Mutating a nanobody against a putative quinol monooxygenase

The target was a putative quinol monooxygenase from Rosenbergiella epipactidis.

Target sequence: MTVEILARLKTKPEYAQTAHELLLRIVNETHKEEGCEEYQLHVDVEHCHHFVMTEKWRSQSDLDKHSHSAHIEALKSVMDKYFTEFSLFNMTRLS

Starting nanobody, numbered sequentially along the chain: DVQLVESGGGLVQPGGSLRLSCAASESILRLWSVAWYRQGPGEQRELVAVILSDGYIIYADSVKGRFTISRDNAKNMVYLLMSNLRPEDTAVYYCNRSKRGPWGQGTQVTVSS

All structures and binding effects here are model predictions, and experiments might show something different.

The first variant, Y56R/R97L, changed the nanobody's Tyr56 in CDR2, which lay against target Leu22 and Arg25, and Arg97 in CDR3, whose backbone hydrogen-bonded to that of target Ala70. Introducing the pair was predicted to lower binding sharply, and no reliable pose emerged. Arginine may have been repelled by Arg25, though either mutation could have been responsible.

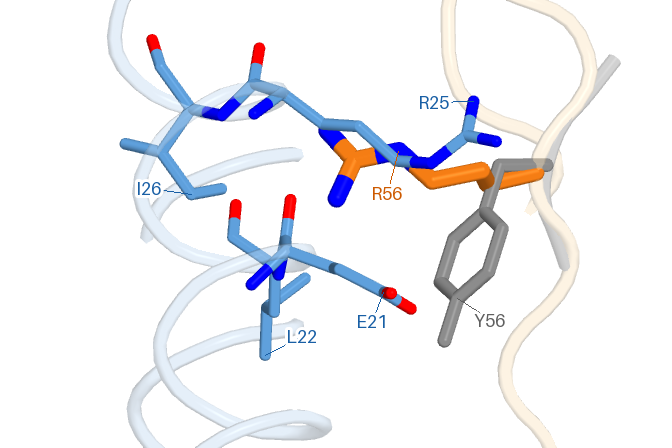
Y56R overlaid on the earlier design's pose near target Leu22 and Arg25, with the old side chain gray, the new one orange and target residues blue. The close-ups each come from a single predicted structure, whose polar contacts are dashed; the text counts only contacts that most of the models share.

Next came D54E in CDR2, where Asp54 formed a salt bridge with target Arg25 while sitting near the like-charged Glu29. Modelled binding held about steady. Glutamate kept both the attraction and the repulsion, suggesting that the extra carbon mattered little. The starting design remained the baseline.

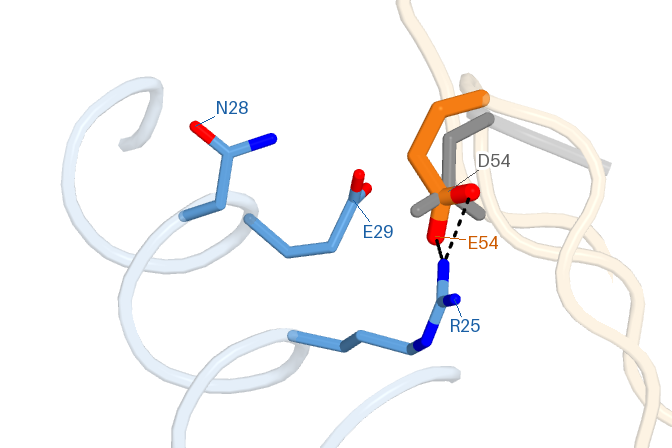
D54E beside target Arg25, Asn28 and Glu29.

Y56R/K99S again removed the tyrosine from target Leu22 and Arg25, along with CDR3's Lys99, which lay along target His68 and Glu73 and formed a salt bridge with the latter. The variant was predicted to be strongly affinity-lowering. Its pose was uncertain, so contacts could not explain the result, but serine had no charge to offer Glu73.

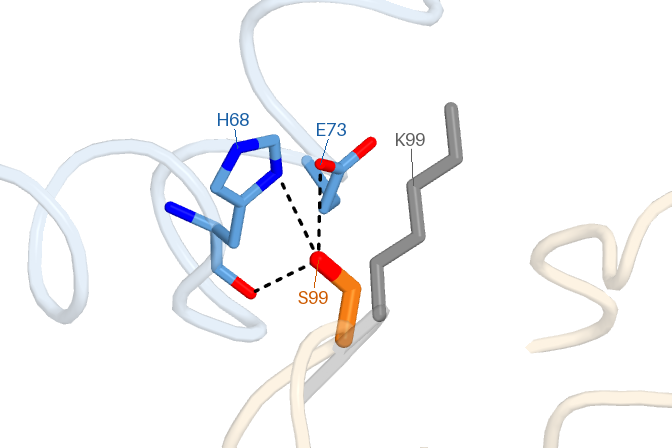
K99S beside target His68 and Glu73.

V34W/I58M altered CDR1's Val34, which grazed target Ala70, and CDR2's Ile58, which nestled against target Leu22, Ala74 and Val78. Introducing them lowered predicted binding. Both replacements kept the same partners, but the nanobody's Ser33 lost touch with Ala70 and its Tyr56 with Leu22. The bulky tryptophan or the longer methionine may have disturbed the fit.

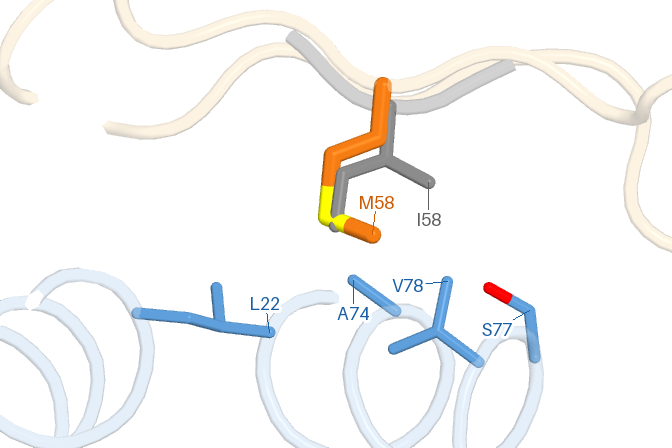
I58M among target Leu22, Ala74, Ser77 and Val78.

L31R/K99R combined a mutation at CDR1's Leu31, which had no consistent target contact, with one at Lys99, the partner of target His68 and Glu73. Binding rose, according to the model, and this became the baseline. Arg99 kept the salt bridge and a backbone hydrogen bond to His68, while neighboring Arg100 gained its own hydrogen bond to that histidine. Arg31 only brushed target Lys32. Arginine's broad charged group may have suited Glu73, but neither mutation was tested alone.

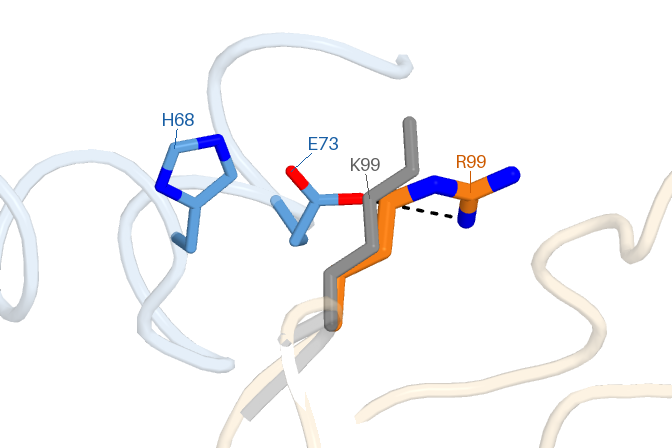
K99R beside target His68 and Glu73.

D54S/I58L replaced the aspartate paired with target Arg25 and the isoleucine resting on target Leu22, Ala74 and Val78. This variant came out as strongly affinity-lowering in the predictions. Ser54 made a hydrogen bond in place of the salt bridge, and Leu58 retained only Val78. Both changes plausibly hurt, since leucine has isoleucine's size but branches in a different place.

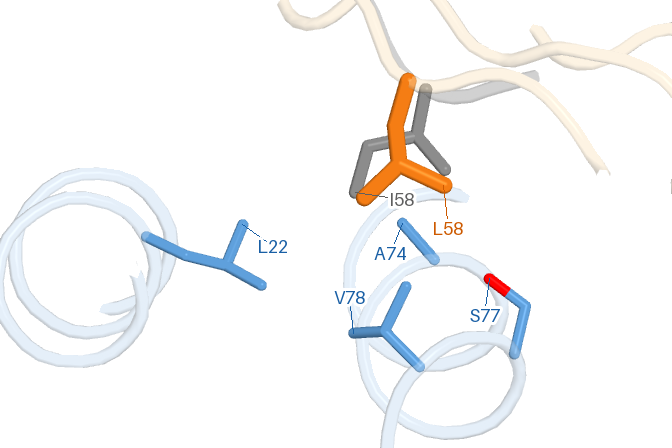
I58L among target Leu22, Ala74, Ser77 and Val78.

S33N/D54G changed CDR1's Ser33, which hydrogen-bonded to target Glu29 and sat against Ala70 and His71, and again removed Asp54 from its pairing with target Arg25. Introducing both was expected to weaken binding greatly. The model could not place the nanobody with confidence. Asparagine may have crowded its site, and glycine could not form a salt bridge.

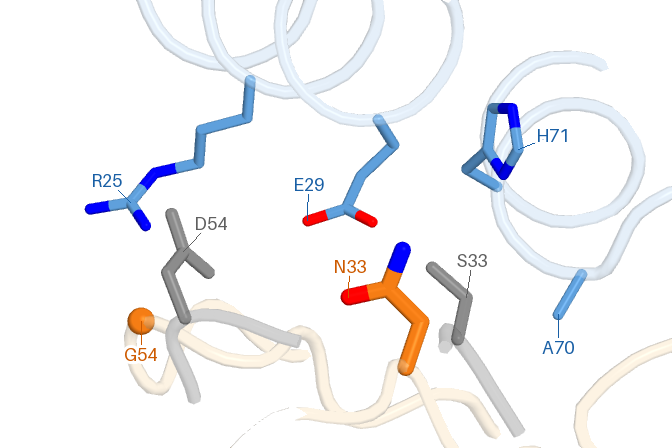
S33N and D54G near target Arg25, Glu29, Ala70 and His71.

S33Y/L52K targeted the same serine and CDR2's Leu52, which in the baseline touched target Arg25, Glu29 and His71. Modelled binding dropped steeply, again without a dependable pose. The tyrosine ring may have been too large, or lysine's charge poorly accommodated where leucine had packed.

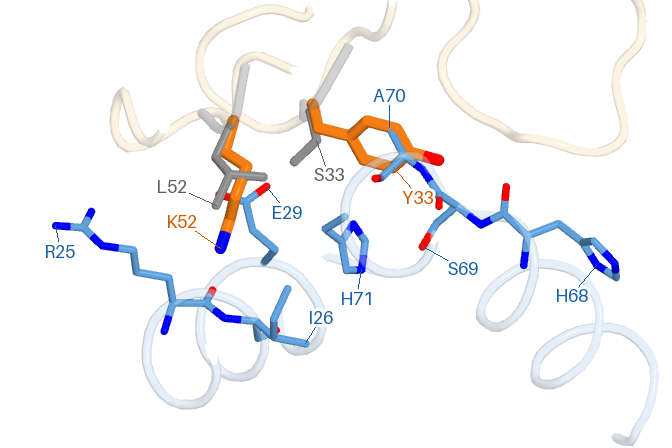
L52K and S33Y overlaid on the earlier design's pose near target Arg25, Glu29, Ala70 and His71.

S33A removed just the hydroxyl from the serine facing target Glu29, Ala70 and His71. The variant was predicted to be affinity-enhancing and became the baseline. Ala33 kept the packing and hydrogen-bonded to Glu29 through its backbone instead. Nearby, the nanobody's Arg31 gained a backbone hydrogen bond to target Lys32, and Trp32 settled against that lysine. The smaller side chain probably let CDR1 sit more snugly.

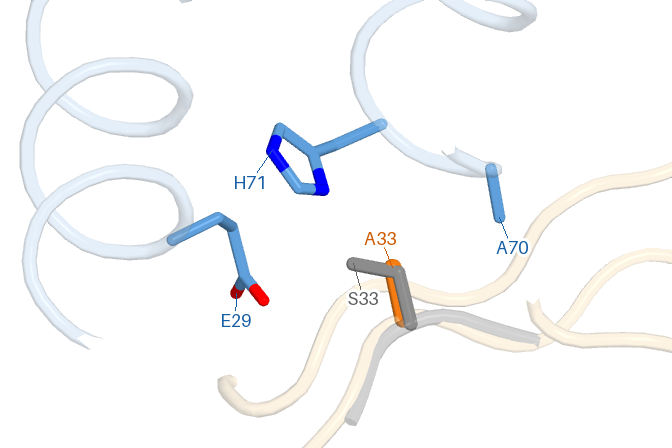
S33A beside target Glu29, Ala70 and His71.

S53R/R100Y changed CDR2's Ser53, which hydrogen-bonded to target Glu29 and Lys32, and CDR3's Arg100, which leaned on target His68. Introducing these was predicted to reduce binding severely. Arg53 did gain a salt bridge with Glu29 and a hydrogen bond to the backbone of target Asn28, while Tyr100 also reached target Lys65. However, CDR1 lost its bond and packing with Lys32 and its contact with Ala70, which may have outweighed those gains.

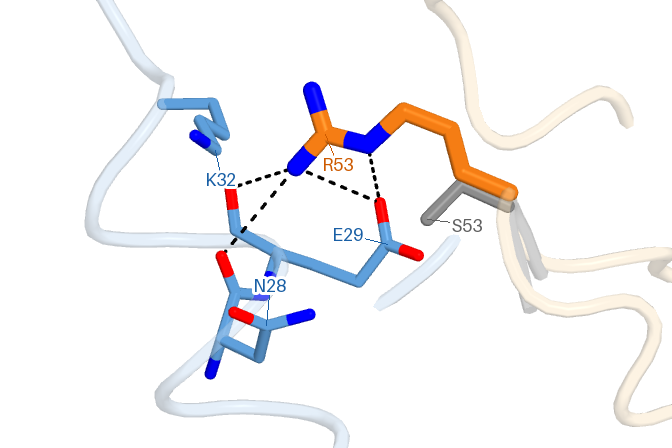
S53R beside target Asn28, Glu29 and Lys32.

S53T/R99Q added a methyl group to the serine bonded to target Glu29 and Lys32, and neutralized the arginine paired with target Glu73. Binding fell in the model. Thr53 preserved the hydrogen bonds, yet the same CDR1 contacts disappeared. Gln99 still lay along His68 and Glu73 but had no salt bridge. Crowding at 53 and lost charge at 99 were both plausible causes.

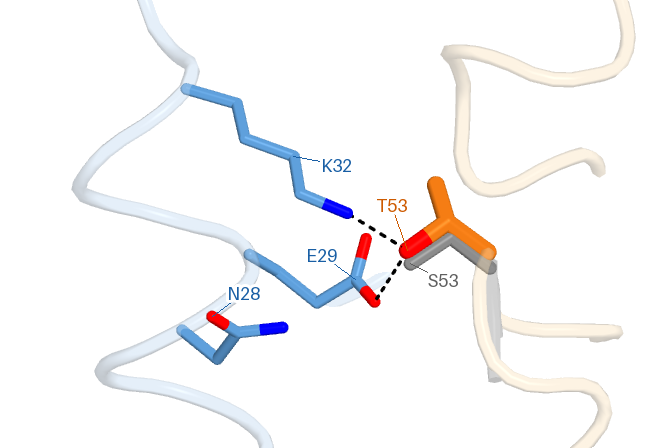
S53T beside target Asn28, Glu29 and Lys32.

I58Q put a polar residue in place of the isoleucine touching target Leu22, Ala74 and Val78. The prediction classed it as affinity-lowering. Glutamine held on to Val78 alone, as leucine had. This single mutation suggested that the nonpolar patch needed a hydrophobic side chain shaped to reach all three residues.

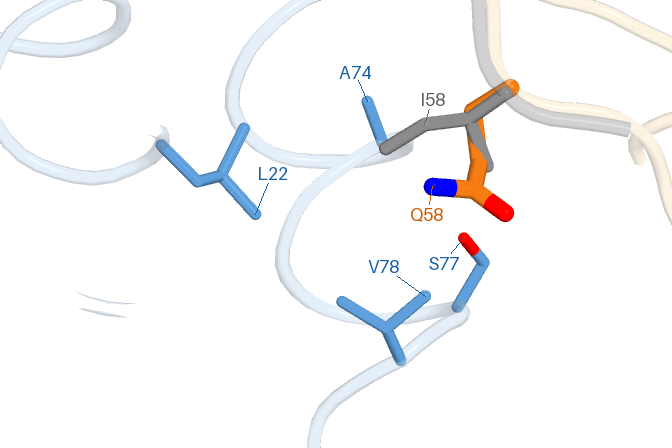
I58Q among target Leu22, Ala74, Ser77 and Val78.

A33K lengthened the alanine that packed against target Ala70 and His71 and bonded to Glu29 through its backbone. Introducing lysine cut predicted binding drastically and left no trustworthy pose. Despite the opposite charge on Glu29, there was probably no room for it, consistent with the earlier asparagine and tyrosine variants.

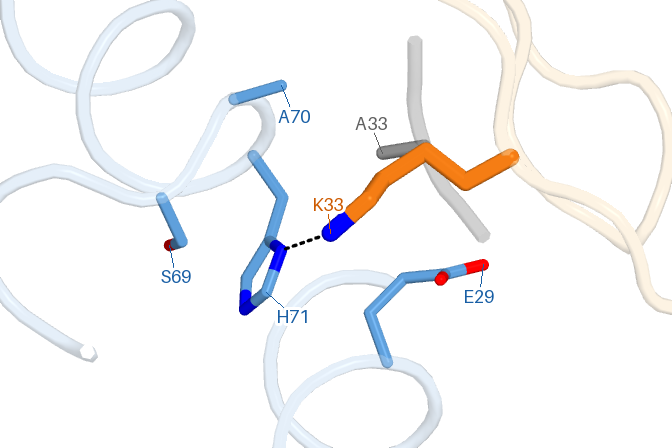
A33K near target Glu29, Ser69, Ala70 and His71.

S98D changed CDR3's Ser98, which only skimmed target His68, Ser69 and Ala70. Computed binding stayed about level, and the baseline was retained. Asp98 lightly touched target Lys65 and His68 without forming a salt bridge, while the nanobody's Arg100 picked up target Asp64. The added charge apparently found little to do.

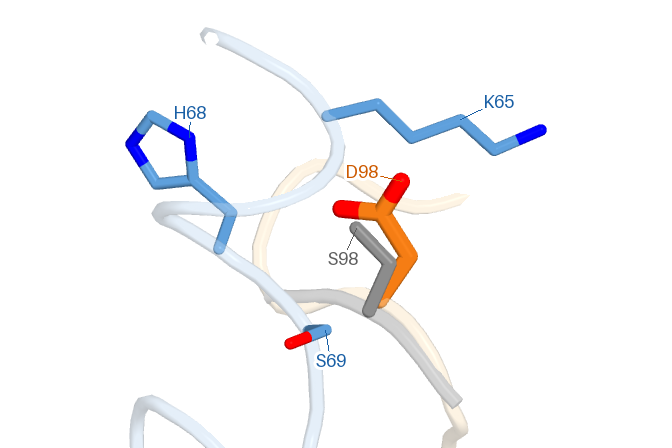
S98D beside target Lys65, His68 and Ser69.

A33P/N96Y replaced the alanine facing target Glu29, Ala70 and His71 together with CDR3's Asn96, which grazed Ala70. The variant was predicted to be heavily affinity-lowering. Proline, which has no backbone NH, lost the hydrogen bond to Glu29 as well as the Ala70 contact, and Tyr96 merely brushed target His68. The nanobody's Leu52 also lost Glu29, Ile58 lost Val78 and Arg99 lost its salt bridge, suggesting that one or both mutations shifted the whole interface.

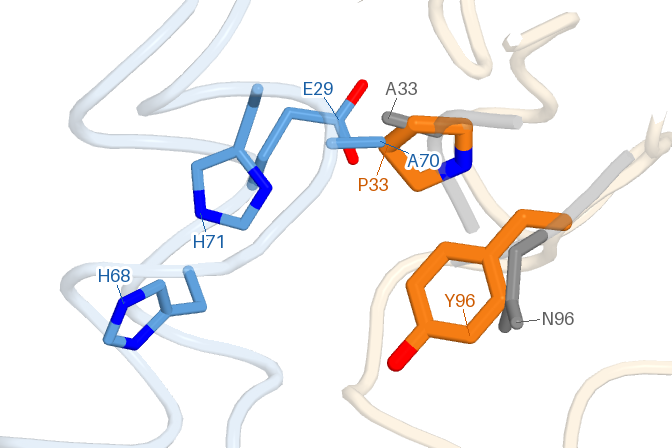
A33P and N96Y near target Glu29, His68, Ala70 and His71.

W32Y/S98N changed CDR1's Trp32, which rested on target Lys32 and Glu33, and the loosely engaged Ser98 near target His68. Introducing the two raised predicted binding, making this the baseline. Tyr32 kept only the Lys32 contact, while Asn98 packed against His68 and hydrogen-bonded to the backbone of target Lys65. Asparagine's amide can donate a hydrogen bond where aspartate cannot, which may explain the gain, although the tyrosine could also have contributed.

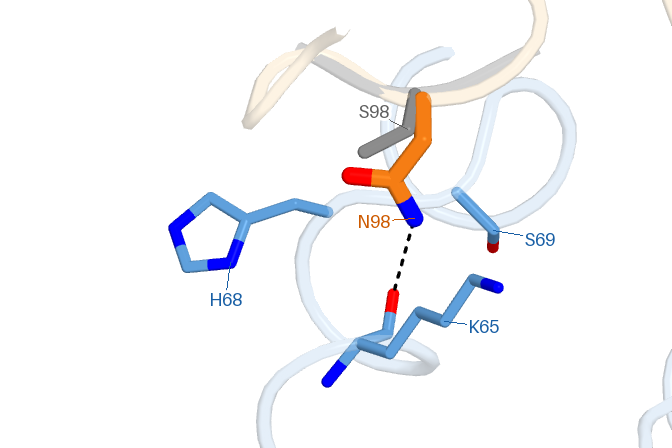
S98N beside target Lys65, His68 and Ser69.

S53R/D54Y replaced the serine bonded to target Glu29 and Lys32 and the aspartate paired with target Arg25. Modelled binding fell a long way. Arg53 again formed a salt bridge with Glu29 and bonded to target Asn28, but Tyr54 only packed against Asn28, leaving the Arg25 salt bridge broken. The nanobody's Arg31 also lost its bond to Lys32, as in both earlier variants that enlarged position 53, hinting that bulk there disturbed CDR1.

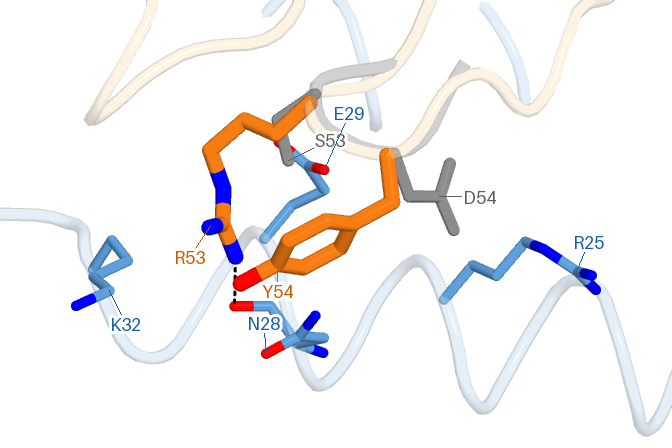
S53R and D54Y near target Arg25, Asn28, Glu29 and Lys32.

The best design overall carried L31R/W32Y/S33A/S98N/K99R. Its predicted binding was far better than that of the starting nanobody, and its interface was modelled with confidence.

Final sequence: DVQLVESGGGLVQPGGSLRLSCAASESILRRYAVAWYRQGPGEQRELVAVILSDGYIIYADSVKGRFTISRDNAKNMVYLLMSNLRPEDTAVYYCNRNRRGPWGQGTQVTVSS

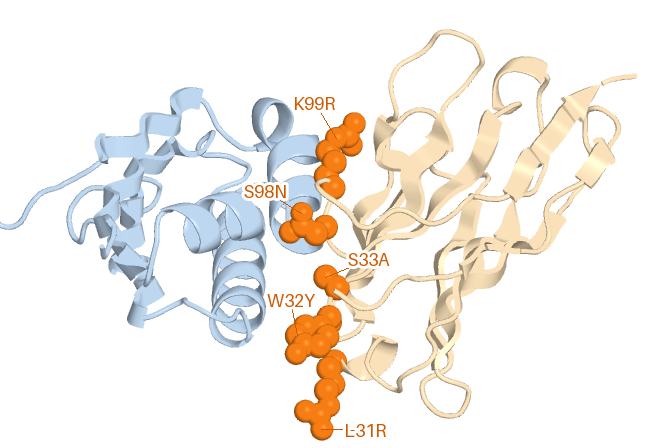
The final complex, with the target pale blue, the nanobody pale orange and side chains that differ from the start as orange spheres.

For this largely helical site, the predictions favored close fit and a few well-placed charges. In CDR1, the clearest preference was alanine at 33, against target Ala70 and His71, with Arg31 and Tyr32 engaging target Lys32. In CDR2, they favored a small hydrogen-bonding serine at 53 for target Glu29 and Lys32, an acid at 54 for Arg25, and isoleucine at 58 across Leu22, Ala74 and Val78. Leu52 and Tyr56 supplied packing worth keeping, though neither was mutated alone. In CDR3, the favored combination was asparagine at 98 to reach the backbone of target Lys65, arginine at 99 for Glu73, and backbone hydrogen bonds from 97 and 99 to Ala70 and His68.

The predictions argued most directly against a long side chain at 33 and a polar one at 58. Paired mutations also cautioned against proline at 33, bulk at 53, positive charge at 52 or 56, and loss of the charge at 54 or 99. New contacts counted for little in variants that gave up established ones.